# A minibinder for a Shewanella GAF domain-containing protein, mutation by mutation

The target is a GAF domain-containing protein from Shewanella, and the binder is a 67-residue minibinder.

Target sequence: MMPFLQRALVNSLRKVSADLFFEVLNNELAKGYSIRLFTLTEIDHLGGQAKRIYSSAPKQYPIGGYKQIEINDWSKQVLEQGEAFIANTEKALSEVFFDHQLISSMGLGAVINWPVIVEGKVIGTVNILSSENSYLDCDLEQFEALYPWFVIAFSLPVLQESSL

Starting binder sequence: MKITFYDGDDEFLGEKEVDDDTSDFELLNFFYKVAKKKWKKRKGGESFLIYLRNAFIRFLEQLAEEN

Here is the predicted structure of the unmutated complex.
């Protein structure tokens, strides 16, 4: 079955097609993980900035908003070393994320930040969040299975800005 | 039904027979496989990321044209 391809055809706008594609990726990850919030964050190494380019809950947790990347244990692990971050408590999230109060207000207390690495650089993170303790003893097989499509996901906004 | 894939330079990538039971994930995996195989043969200067992106956008444009 090809529902996202049919929806892309019906809606025909590249931006609309990108969001439908991101929704398919969320649904595929949800086969292996509890997901209440799915986001994609683009990393701009030259500007030292991060930008959320997709949110599965855009009214509560919107896209946009450039943030300077702070040099801390999280950014060294995820953005420099390319190692996933997993946390399972609201307290752990409060120690890492500026917007932890918003995250907590949504009933979220666990996160996986999975770095997408191309040619030795983290080009973005795939982020899933759910209630406390949702990611205890999990593996990352489902993220790895979708790696090529996450690479594509981070390439689509750049093309929409620069080519048409 | 058959879906034919072309890269961003309109070169043939591959062809896949699809039906109502063909999953989106199966289709994406096939597309990735044929794009990577073609990219390796081209020995081009562009990265696989750029090649794959352009091929995927070509496919989305093909879908829009067929309606």
């Amino acid at each position: 079955m090809m529902p996202f391809l049919q929806r892309a055809l019906v809606n025909s706008l590249r931006k609309v097609s990108a969001d439908l594609f991101f929704e398919v990726l969320n649904n595929e990850l949800a086969k292996g993980y509890s997901i209440r919030l799915f986001t994609l964050t683009e990393i701009d190494h030259l500007g030292g900035q991060a930008k959320r380019i997709y949110s599965s809950a855009p009214k509560q947790y919107p896209i946009g908003g450039y943030k300077q990347i702070e040099i801390n244990d999280w950014s060294k692990q995820v953005l420099e070393q390319g190692e996933a971050f997993i946390a399972n408590t609201e307290k752990a999230l409060s120690e890492v994320f500026f917007d932890h109060q918003l995250i907590s207000s949504m009933g979220l207390g666990a996160v996986i930040n999975w770095p997408v690495i191309v040619e030795g650089k983290v080009i973005g993170t795939v982020n899933i969040l759910s209630s406390e303790n949702s990611y205890l003893d999990c593996d990352l097989e489902q993220f790895e299975a979708l790696y090529p499509w996450f690479v594509i996901a981070f390439s689509l906004p750049v093309l929409q800005e620069s080519s048409l | 039904m058959k879906i034919t894939f072309y890269d961003g330079d309109d070169e043939f990538l591959g062809e896949k027979e699809v039906d109502d039971d063909t999953s989106d994930f199966e289709l994406l995996n096939f597309f990735y496989k044929v794009a990577k195989k073609k990219w390796k043969k081209r020995k081009g200067g562009e990265s696989f990321l750029i090649y794959l992106r352009n091929a995927f956008i070509r496919f989305l444009e093909q879908l829009a044209e067929e309606n």

Everything reported here is computed: a structure prediction model, not a laboratory assay, supplies the poses and contacts and decides how each design fares.

1. The first step makes a single mutation in the binder's second helix, Ile57Tyr. It is predicted to improve binding, and it becomes the template. Both the old isoleucine and the new tyrosine pack against the target's Leu159. Elsewhere, binder Phe25 gains Trp149, Trp39 gains Glu119, and the backbone of Phe48 forms a hydrogen bond to Glu119, while Phe56 loses Phe21. Tyrosine's larger aromatic surface probably suits this greasy edge, though its own listed contact does not change.

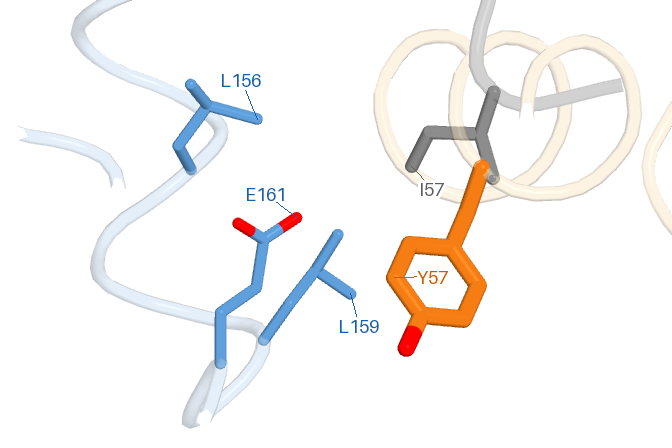
Ile57Tyr beside the target's Leu156, Leu159 and Glu161, with the old side chain in gray, the new one in orange and the target's residues in blue. Each close-up shows one of several predicted models, with close polar atoms joined by dashes; the text counts only contacts that most of the models share.

2. Ile3Asn, Phe59Ile and Leu63Met are tried together. Predicted affinity is far lower, so the template stays. In the template, Ile3 on the first strand only grazes the target's Gln6, Leu63 on the second helix packs against that same residue, and Phe59 has no lasting contact. With all three changed, the model no longer places the binder reliably. The modest contacts lost do not explain so large a drop, and the step cannot say which mutation is responsible.

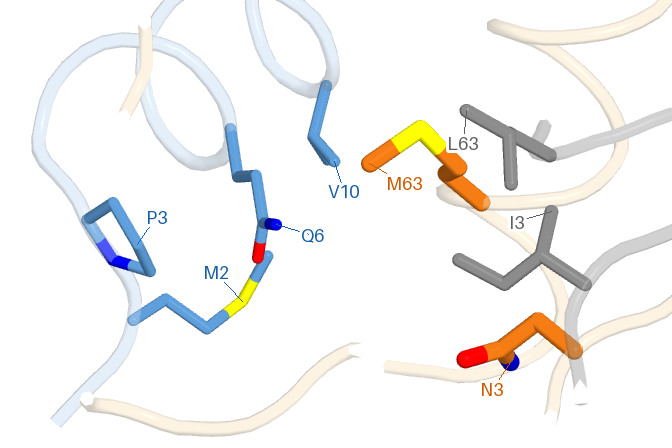
Ile3Asn and Leu63Met near the target's Met2, Pro3, Gln6 and Val10.

3. Next comes Asn29Leu, on the first helix. The modelled interface deteriorates severely, and the mutation is dropped. Asn29 makes only slight contact with the target's Pro148 and Trp149, yet with leucine in its place the predicted pose becomes unreliable. Leucine's extra bulk may be more than this position tolerates; the contacts alone do not settle it.

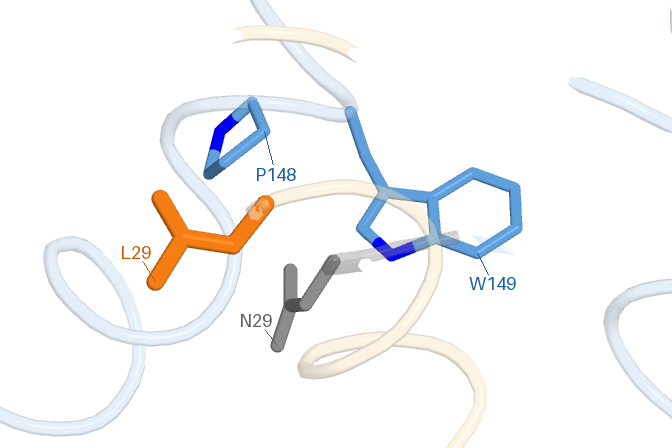
Asn29Leu beside the target's Pro148 and Trp149.

4. Phe48Asn changes the start of the second helix. The predicted effect is strongly negative, and phenylalanine is kept. In the template, the side chain of Phe48 packs against the target's Glu119, and its backbone forms a hydrogen bond to the same residue. The asparagine version has no dependable pose. Asparagine is smaller and polar, so the likely loss is the aromatic bulk of the side chain, since any residue here would still have a backbone.

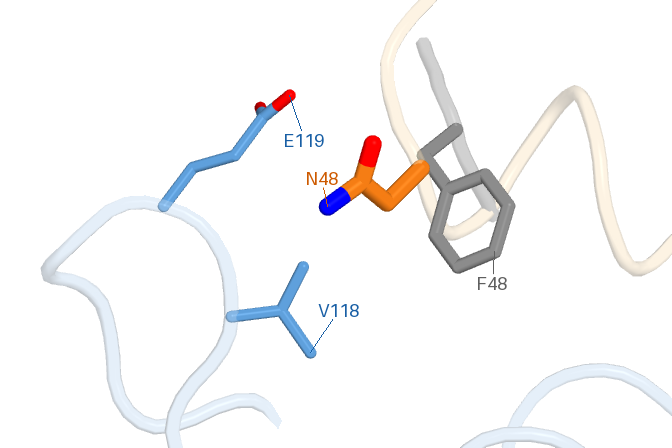
Phe48Asn near the target's Val118 and Glu119.

5. Three first-helix mutations arrive together: Phe25His, Leu28Ile and Tyr32Phe. The combination is expected to enhance affinity, and all three enter the template. Phe25 packs on the target's Leu146 and Trp149; His25 instead forms a hydrogen bond to Trp149. Residue 28 keeps Trp149 and, as isoleucine, adds Ile152. Residue 32 stays against Tyr147, Pro148 and Val151, now without its hydroxyl. A less polar side chain plausibly suits that last patch, but the gain belongs to the set, not to any one member.

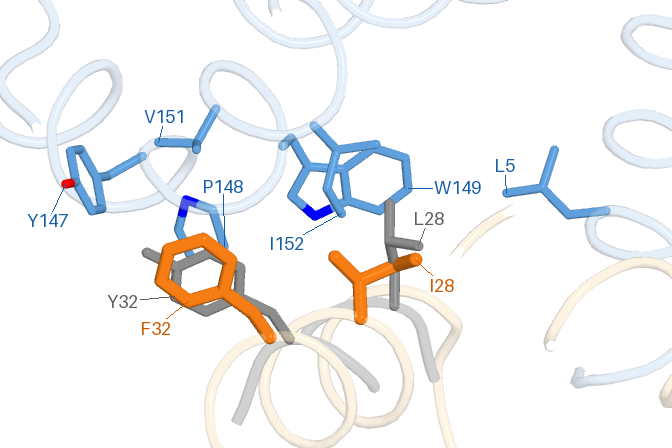
Leu28Ile and Tyr32Phe among the target's Leu5, Tyr147, Pro148, Trp149, Val151 and Ile152.

6. Ile28Ala revisits the first helix on its own. It is predicted to impair binding badly, so Ile28 remains. That isoleucine packs between the target's Trp149 and Ile152, and once it is cut back to alanine the model finds no trustworthy placement. Alanine is probably too small to fill the space between these two hydrophobic residues.

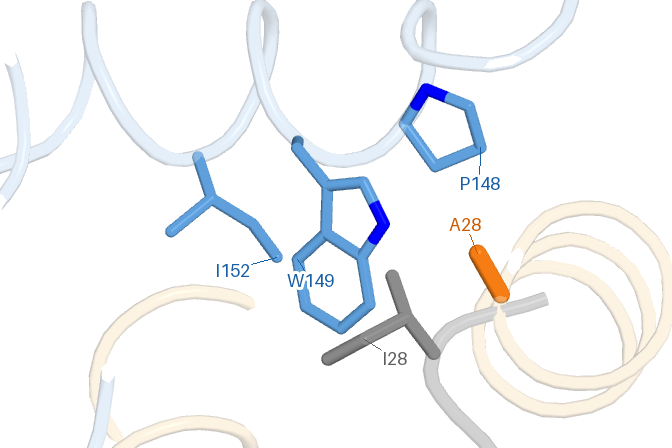
Ile28Ala beside the target's Pro148, Trp149 and Ile152.

7. Ile3Gln, Leu27Met and Phe56Ile are made at once. Predicted affinity falls steeply, and the template is unchanged. Ile3 has no lasting contact here, Leu27 on the first helix packs on the target's Met2, and Phe56 on the second helix packs on Ile152 and Leu156. None of these contacts can be read with confidence in the variant. Losing the aromatic ring at 56 is a plausible cause, but the three mutations are not separated.

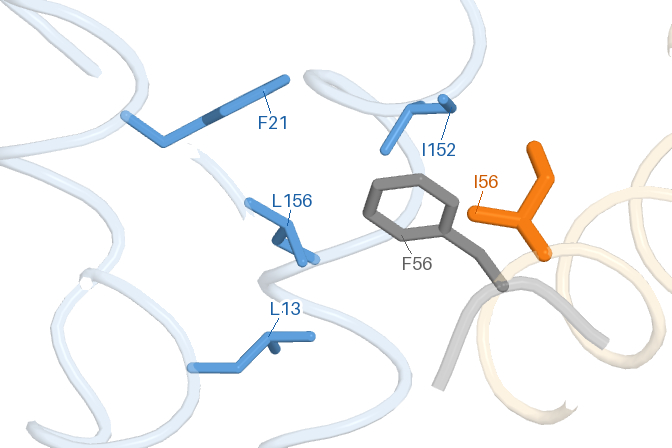
Phe56Ile near the target's Leu13, Phe21, Ile152 and Leu156.

8. The second helix takes Leu49Val, Arg53Tyr and Tyr57Phe together. The modelled interface is much worse, and none of them is kept. In the template, Leu49 packs on the target's Ile123 and Ser155, Arg53 on Ser155, and Tyr57 on Leu156. The variant has no pose to rely on. All three replacements could still pack in principle, so the old contacts do not explain the size of the loss or show where it starts.

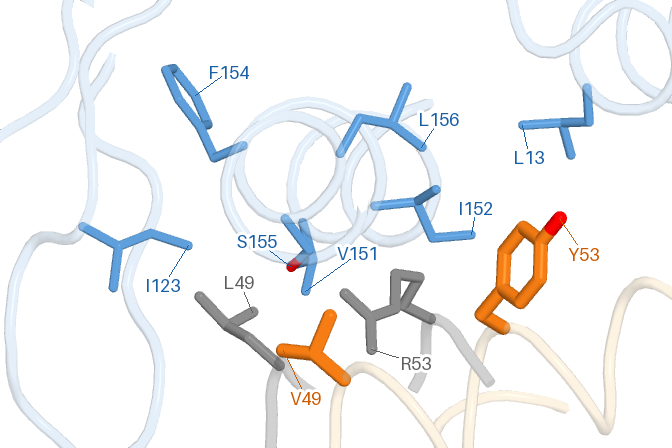
Leu49Val and Arg53Tyr around the target's Leu13, Ile123, Val151, Ile152, Phe154, Ser155 and Leu156.

9. Ile28Phe tests a larger side chain at position 28. It is expected to reduce affinity greatly, and isoleucine holds its place. The template residue sits against the target's Trp149 and Ile152; with phenylalanine there, the predicted placement is no longer credible. The aromatic ring is probably too big for a site where alanine, in step 6, also fails.

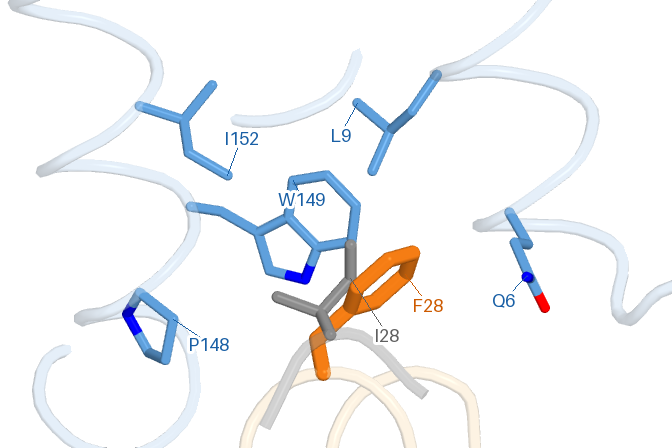
Ile28Phe beside the target's Gln6, Leu9, Pro148, Trp149 and Ile152.

10. Asp21Ser, Ile28Leu and Tyr57Phe form the next combination. The predicted effect is strongly negative, and the template stands. This time the contacts can still be read. Residue 21, in a loop, has no steady contact before or after. Leu28 keeps the target's Trp149 and Ile152 and adds Phe21, while Phe57 keeps Leu156 and adds Arg14. The contacts therefore do not explain the loss: a residue can touch more of the target in a design that is predicted to be much worse.

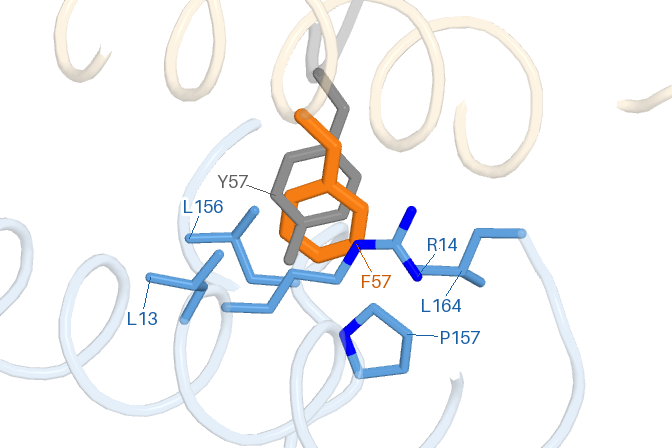
Tyr57Phe near the target's Leu13, Arg14, Leu156, Pro157 and Leu164.

11. Thr22Asp, Phe32Leu and Lys40Trp are introduced together. Binding is predicted to suffer heavily, and all three are dropped. Thr22, in the loop before the first helix, only brushes the target's Met1 and Met2, and Lys40 has no steady contact. Phe32 is the substantial one, packing on Tyr147, Pro148 and Val151. The variant's pose is not reliable. Replacing the flat ring with leucine may matter most, but this step does not isolate it.

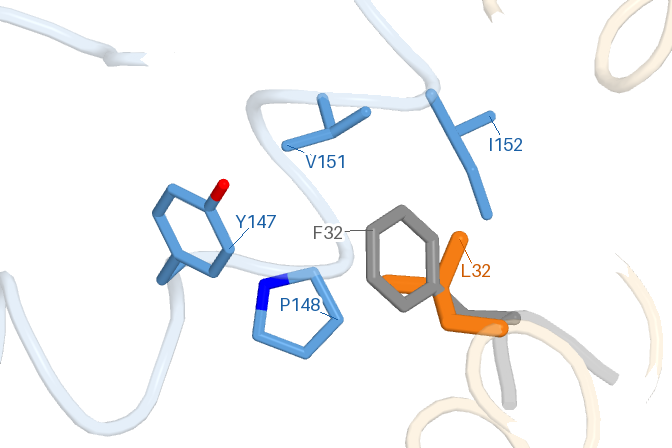
Phe32Leu beside the target's Tyr147, Pro148, Val151 and Ile152.

12. Leu52Lys and Tyr57Ile share a step on the second helix. Predicted affinity drops sharply, and the template carries on. Leu52 packs on the target's Val151 and Ile152, and Tyr57 on Leu156; neither contact survives in a pose worth trusting. A charged lysine is a poor match for two aliphatic neighbors, which is a likely part of the problem. The other mutation also undoes the gain of step 1, so the blame cannot be divided.

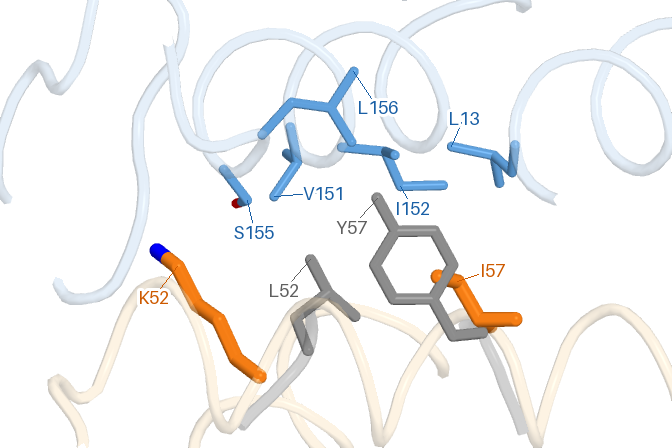
Leu52Lys and Tyr57Ile near the target's Leu13, Val151, Ile152, Ser155 and Leu156.

13. Phe31Pro stands alone, within the first helix. The modelled interface deteriorates drastically, and phenylalanine stays. Phe31 packs on the target's Ile152, and the proline variant gives no firm pose. Proline disfavors the interior of a helix, so the mutation probably disturbs the helix itself as well as removing an aromatic contact.

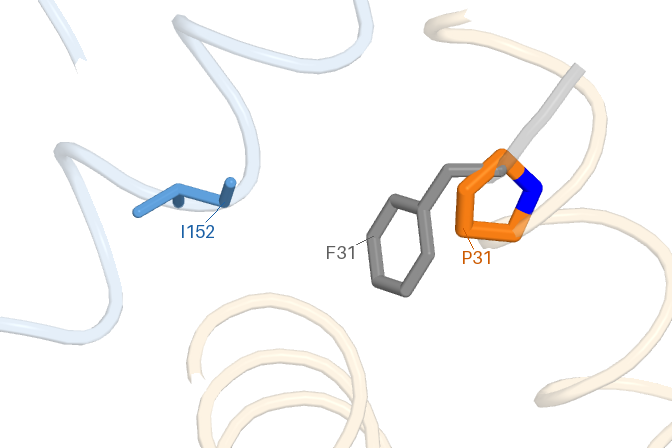
Phe31Pro beside the target's Ile152.

14. Ile28Lys, Phe32Tyr and Lys40His are combined on the first helix. The step is predicted to weaken binding greatly, and the template is retained. Ile28 packs on the target's Trp149 and Ile152, Phe32 on Tyr147, Pro148 and Val151, and Lys40 on nothing steadily. The model cannot settle the variant. Lysine's charge is probably unwelcome beside Trp149 and Ile152, although the restored tyrosine at 32 may contribute too.

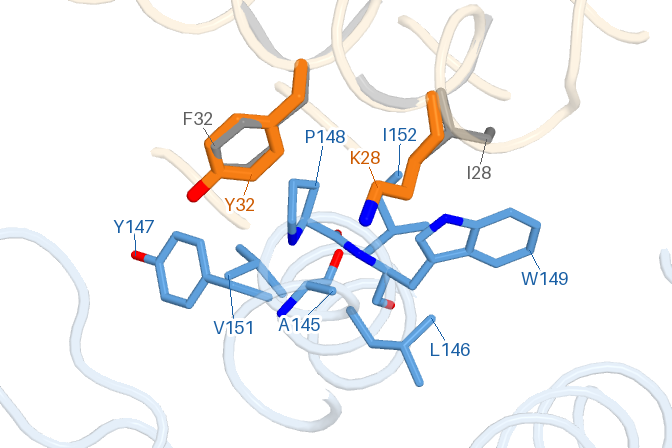
Ile28Lys and Phe32Tyr, laid onto the earlier design's pose, among the target's Ala145, Leu146, Tyr147, Pro148, Trp149, Val151 and Ile152.

15. Phe32Leu returns, now paired with Leu63Thr. Predicted affinity is again far lower, and neither mutation is carried forward. Phe32 covers the target's Tyr147, Pro148 and Val151, whereas Leu63 has no steady contact in this template. No reliable pose emerges. Loss of the aromatic ring at 32 is the likelier cause, given the contacts, but the pairing leaves some doubt.

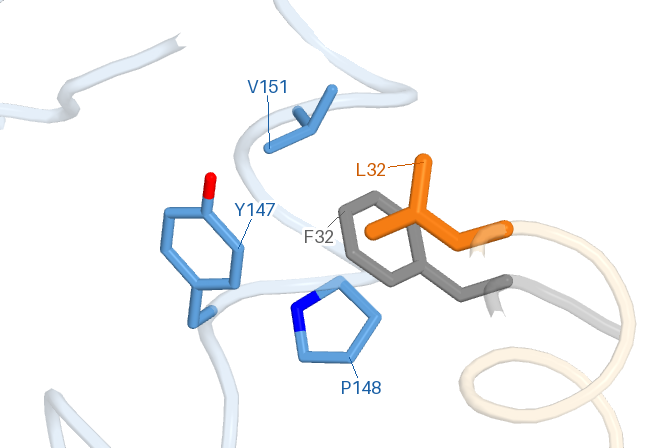
Phe32Leu beside the target's Tyr147, Pro148 and Val151.

16. Asp24Leu is a single mutation near the start of the first helix. It is predicted to improve binding, and leucine joins the template. Asp24 packs on the target's Leu5 and Trp149; Leu24 keeps Trp149, gives up Leu5, and reaches Gln6 and Leu9. Binder Arg53 also picks up Pro157. Exchanging a charge for a hydrophobic side chain probably suits these largely greasy neighbors.

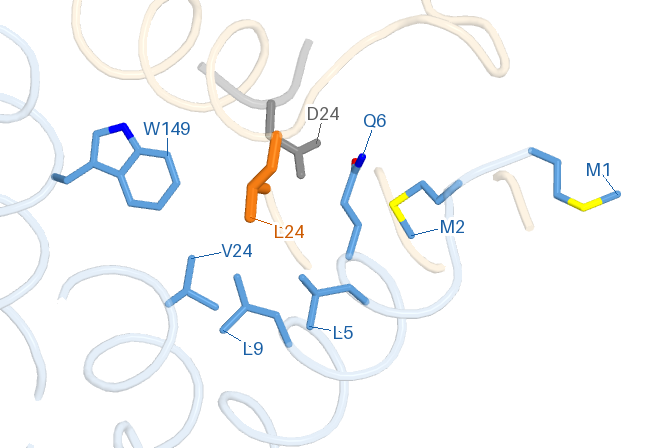
Asp24Leu near the target's Met1, Met2, Leu5, Gln6, Leu9, Val24 and Trp149.

17. Asn67Gln alters the last residue of the binder. The predicted effect is essentially neutral, so the template keeps asparagine. Asn67 packs on the target's Arg7, while Gln67 makes only a light contact with it. Both side chains are polar and uncharged, which may be why so little changes.

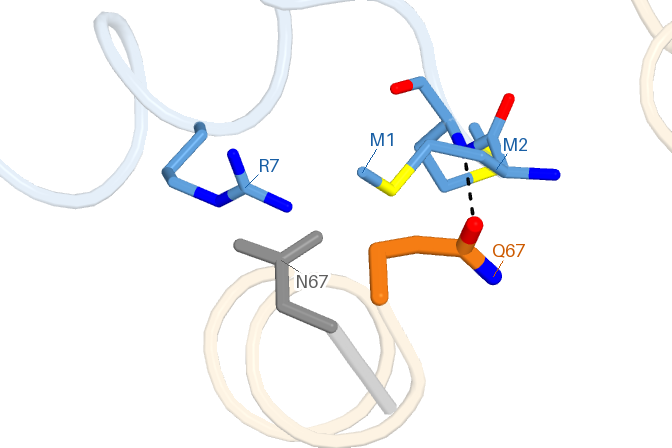
Asn67Gln near the target's Met1, Met2 and Arg7.

18. Asn29Val and Asn67Gln are made together. The modelled interface improves, and both enter the template. Val29 touches the target's Pro148 lightly, where Asn29 had grazed Pro148 and Trp149. Gln67 now packs on Arg7 and forms a hydrogen bond to it, and Ile28 gains Pro148. Because Gln67 alone changes little in step 17, the benefit probably needs Val29, either by itself or in partnership with Gln67.

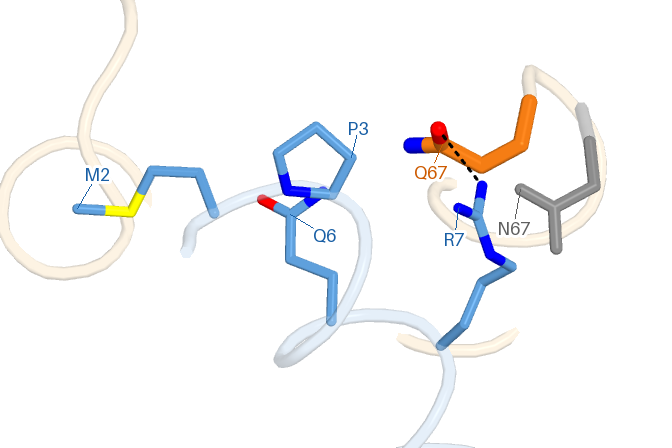
Asn67Gln near the target's Met2, Pro3, Gln6 and Arg7.

19. Leu49Ser is tried alone on the second helix. Predicted affinity is about level, so leucine remains. Leu49 packs on the target's Ile123 and Ser155; Ser49 makes only faint contact with Phe154 and Ser155. Around it, Glu61 gains Val10 and Ala64 gains Arg7, while Trp39 loses Glu119, Phe56 loses Leu156 and Leu60 loses Val10. These shifts may offset one another, though the contacts do not prove it.

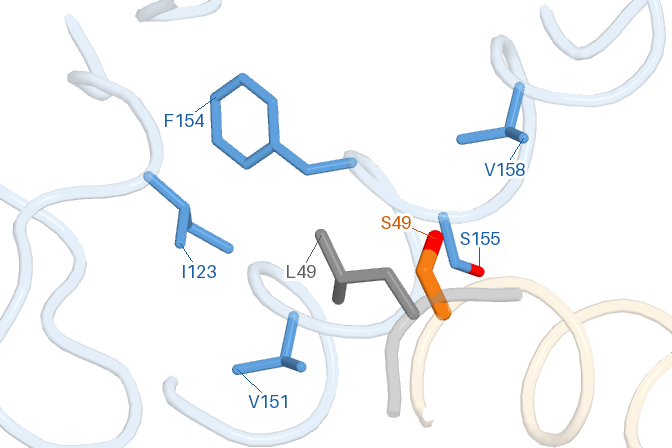
Leu49Ser beside the target's Ile123, Val151, Phe154, Ser155 and Val158.

The best design is therefore the template from step 18, predicted to be far better than the starting binder. It carries Asp24Leu, Phe25His, Leu28Ile, Asn29Val, Tyr32Phe, Ile57Tyr and Asn67Gln.

Final binder sequence: MKITFYDGDDEFLGEKEVDDDTSLHELIVFFFKVAKKKWKKRKGGESFLIYLRNAFYRFLEQLAEEQ

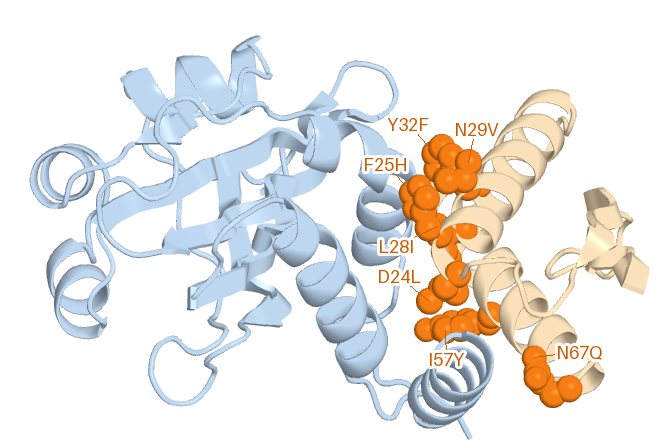
The whole final complex, with the target in pale blue, the binder in pale orange and the side chains that differ from the start shown as orange spheres.

What this target wants from a binder, as far as the predictions go, is two helices presenting well-fitted hydrophobic side chains, with polar groups kept to particular places.

On the first helix, the predictions favor isoleucine at 28, against the target's Pro148, Trp149 and Ile152. Alanine and phenylalanine each fail there alone; lysine and leucine fail only in combinations, so the case against them is less certain. Position 32 favors phenylalanine over Tyr147, Pro148 and Val151, with leucine and tyrosine doing badly in mixed steps. Leucine at 24 is a clear predicted gain over aspartate. Position 29 appears to accept valine but not leucine, and histidine at 25 is supported only as part of a set. Phe31 should not become proline.

On the second helix, Phe48 near Glu119 does not tolerate asparagine. Tyrosine at 57 is favored over isoleucine, while the evidence against phenylalanine there comes only from combinations. Hydrophobic side chains at 52 and 56 fit the contacts with Ile152 and its neighbors, but neither position is tested alone. Position 49 is more forgiving, since serine performs about as well as leucine. At the end of the chain, glutamine at 67 can pair with Arg7, though it adds little by itself.

The predictions advise against placing charge beside Trp149 and Ile152, against proline inside the first helix, and against judging a mutation by its contacts alone.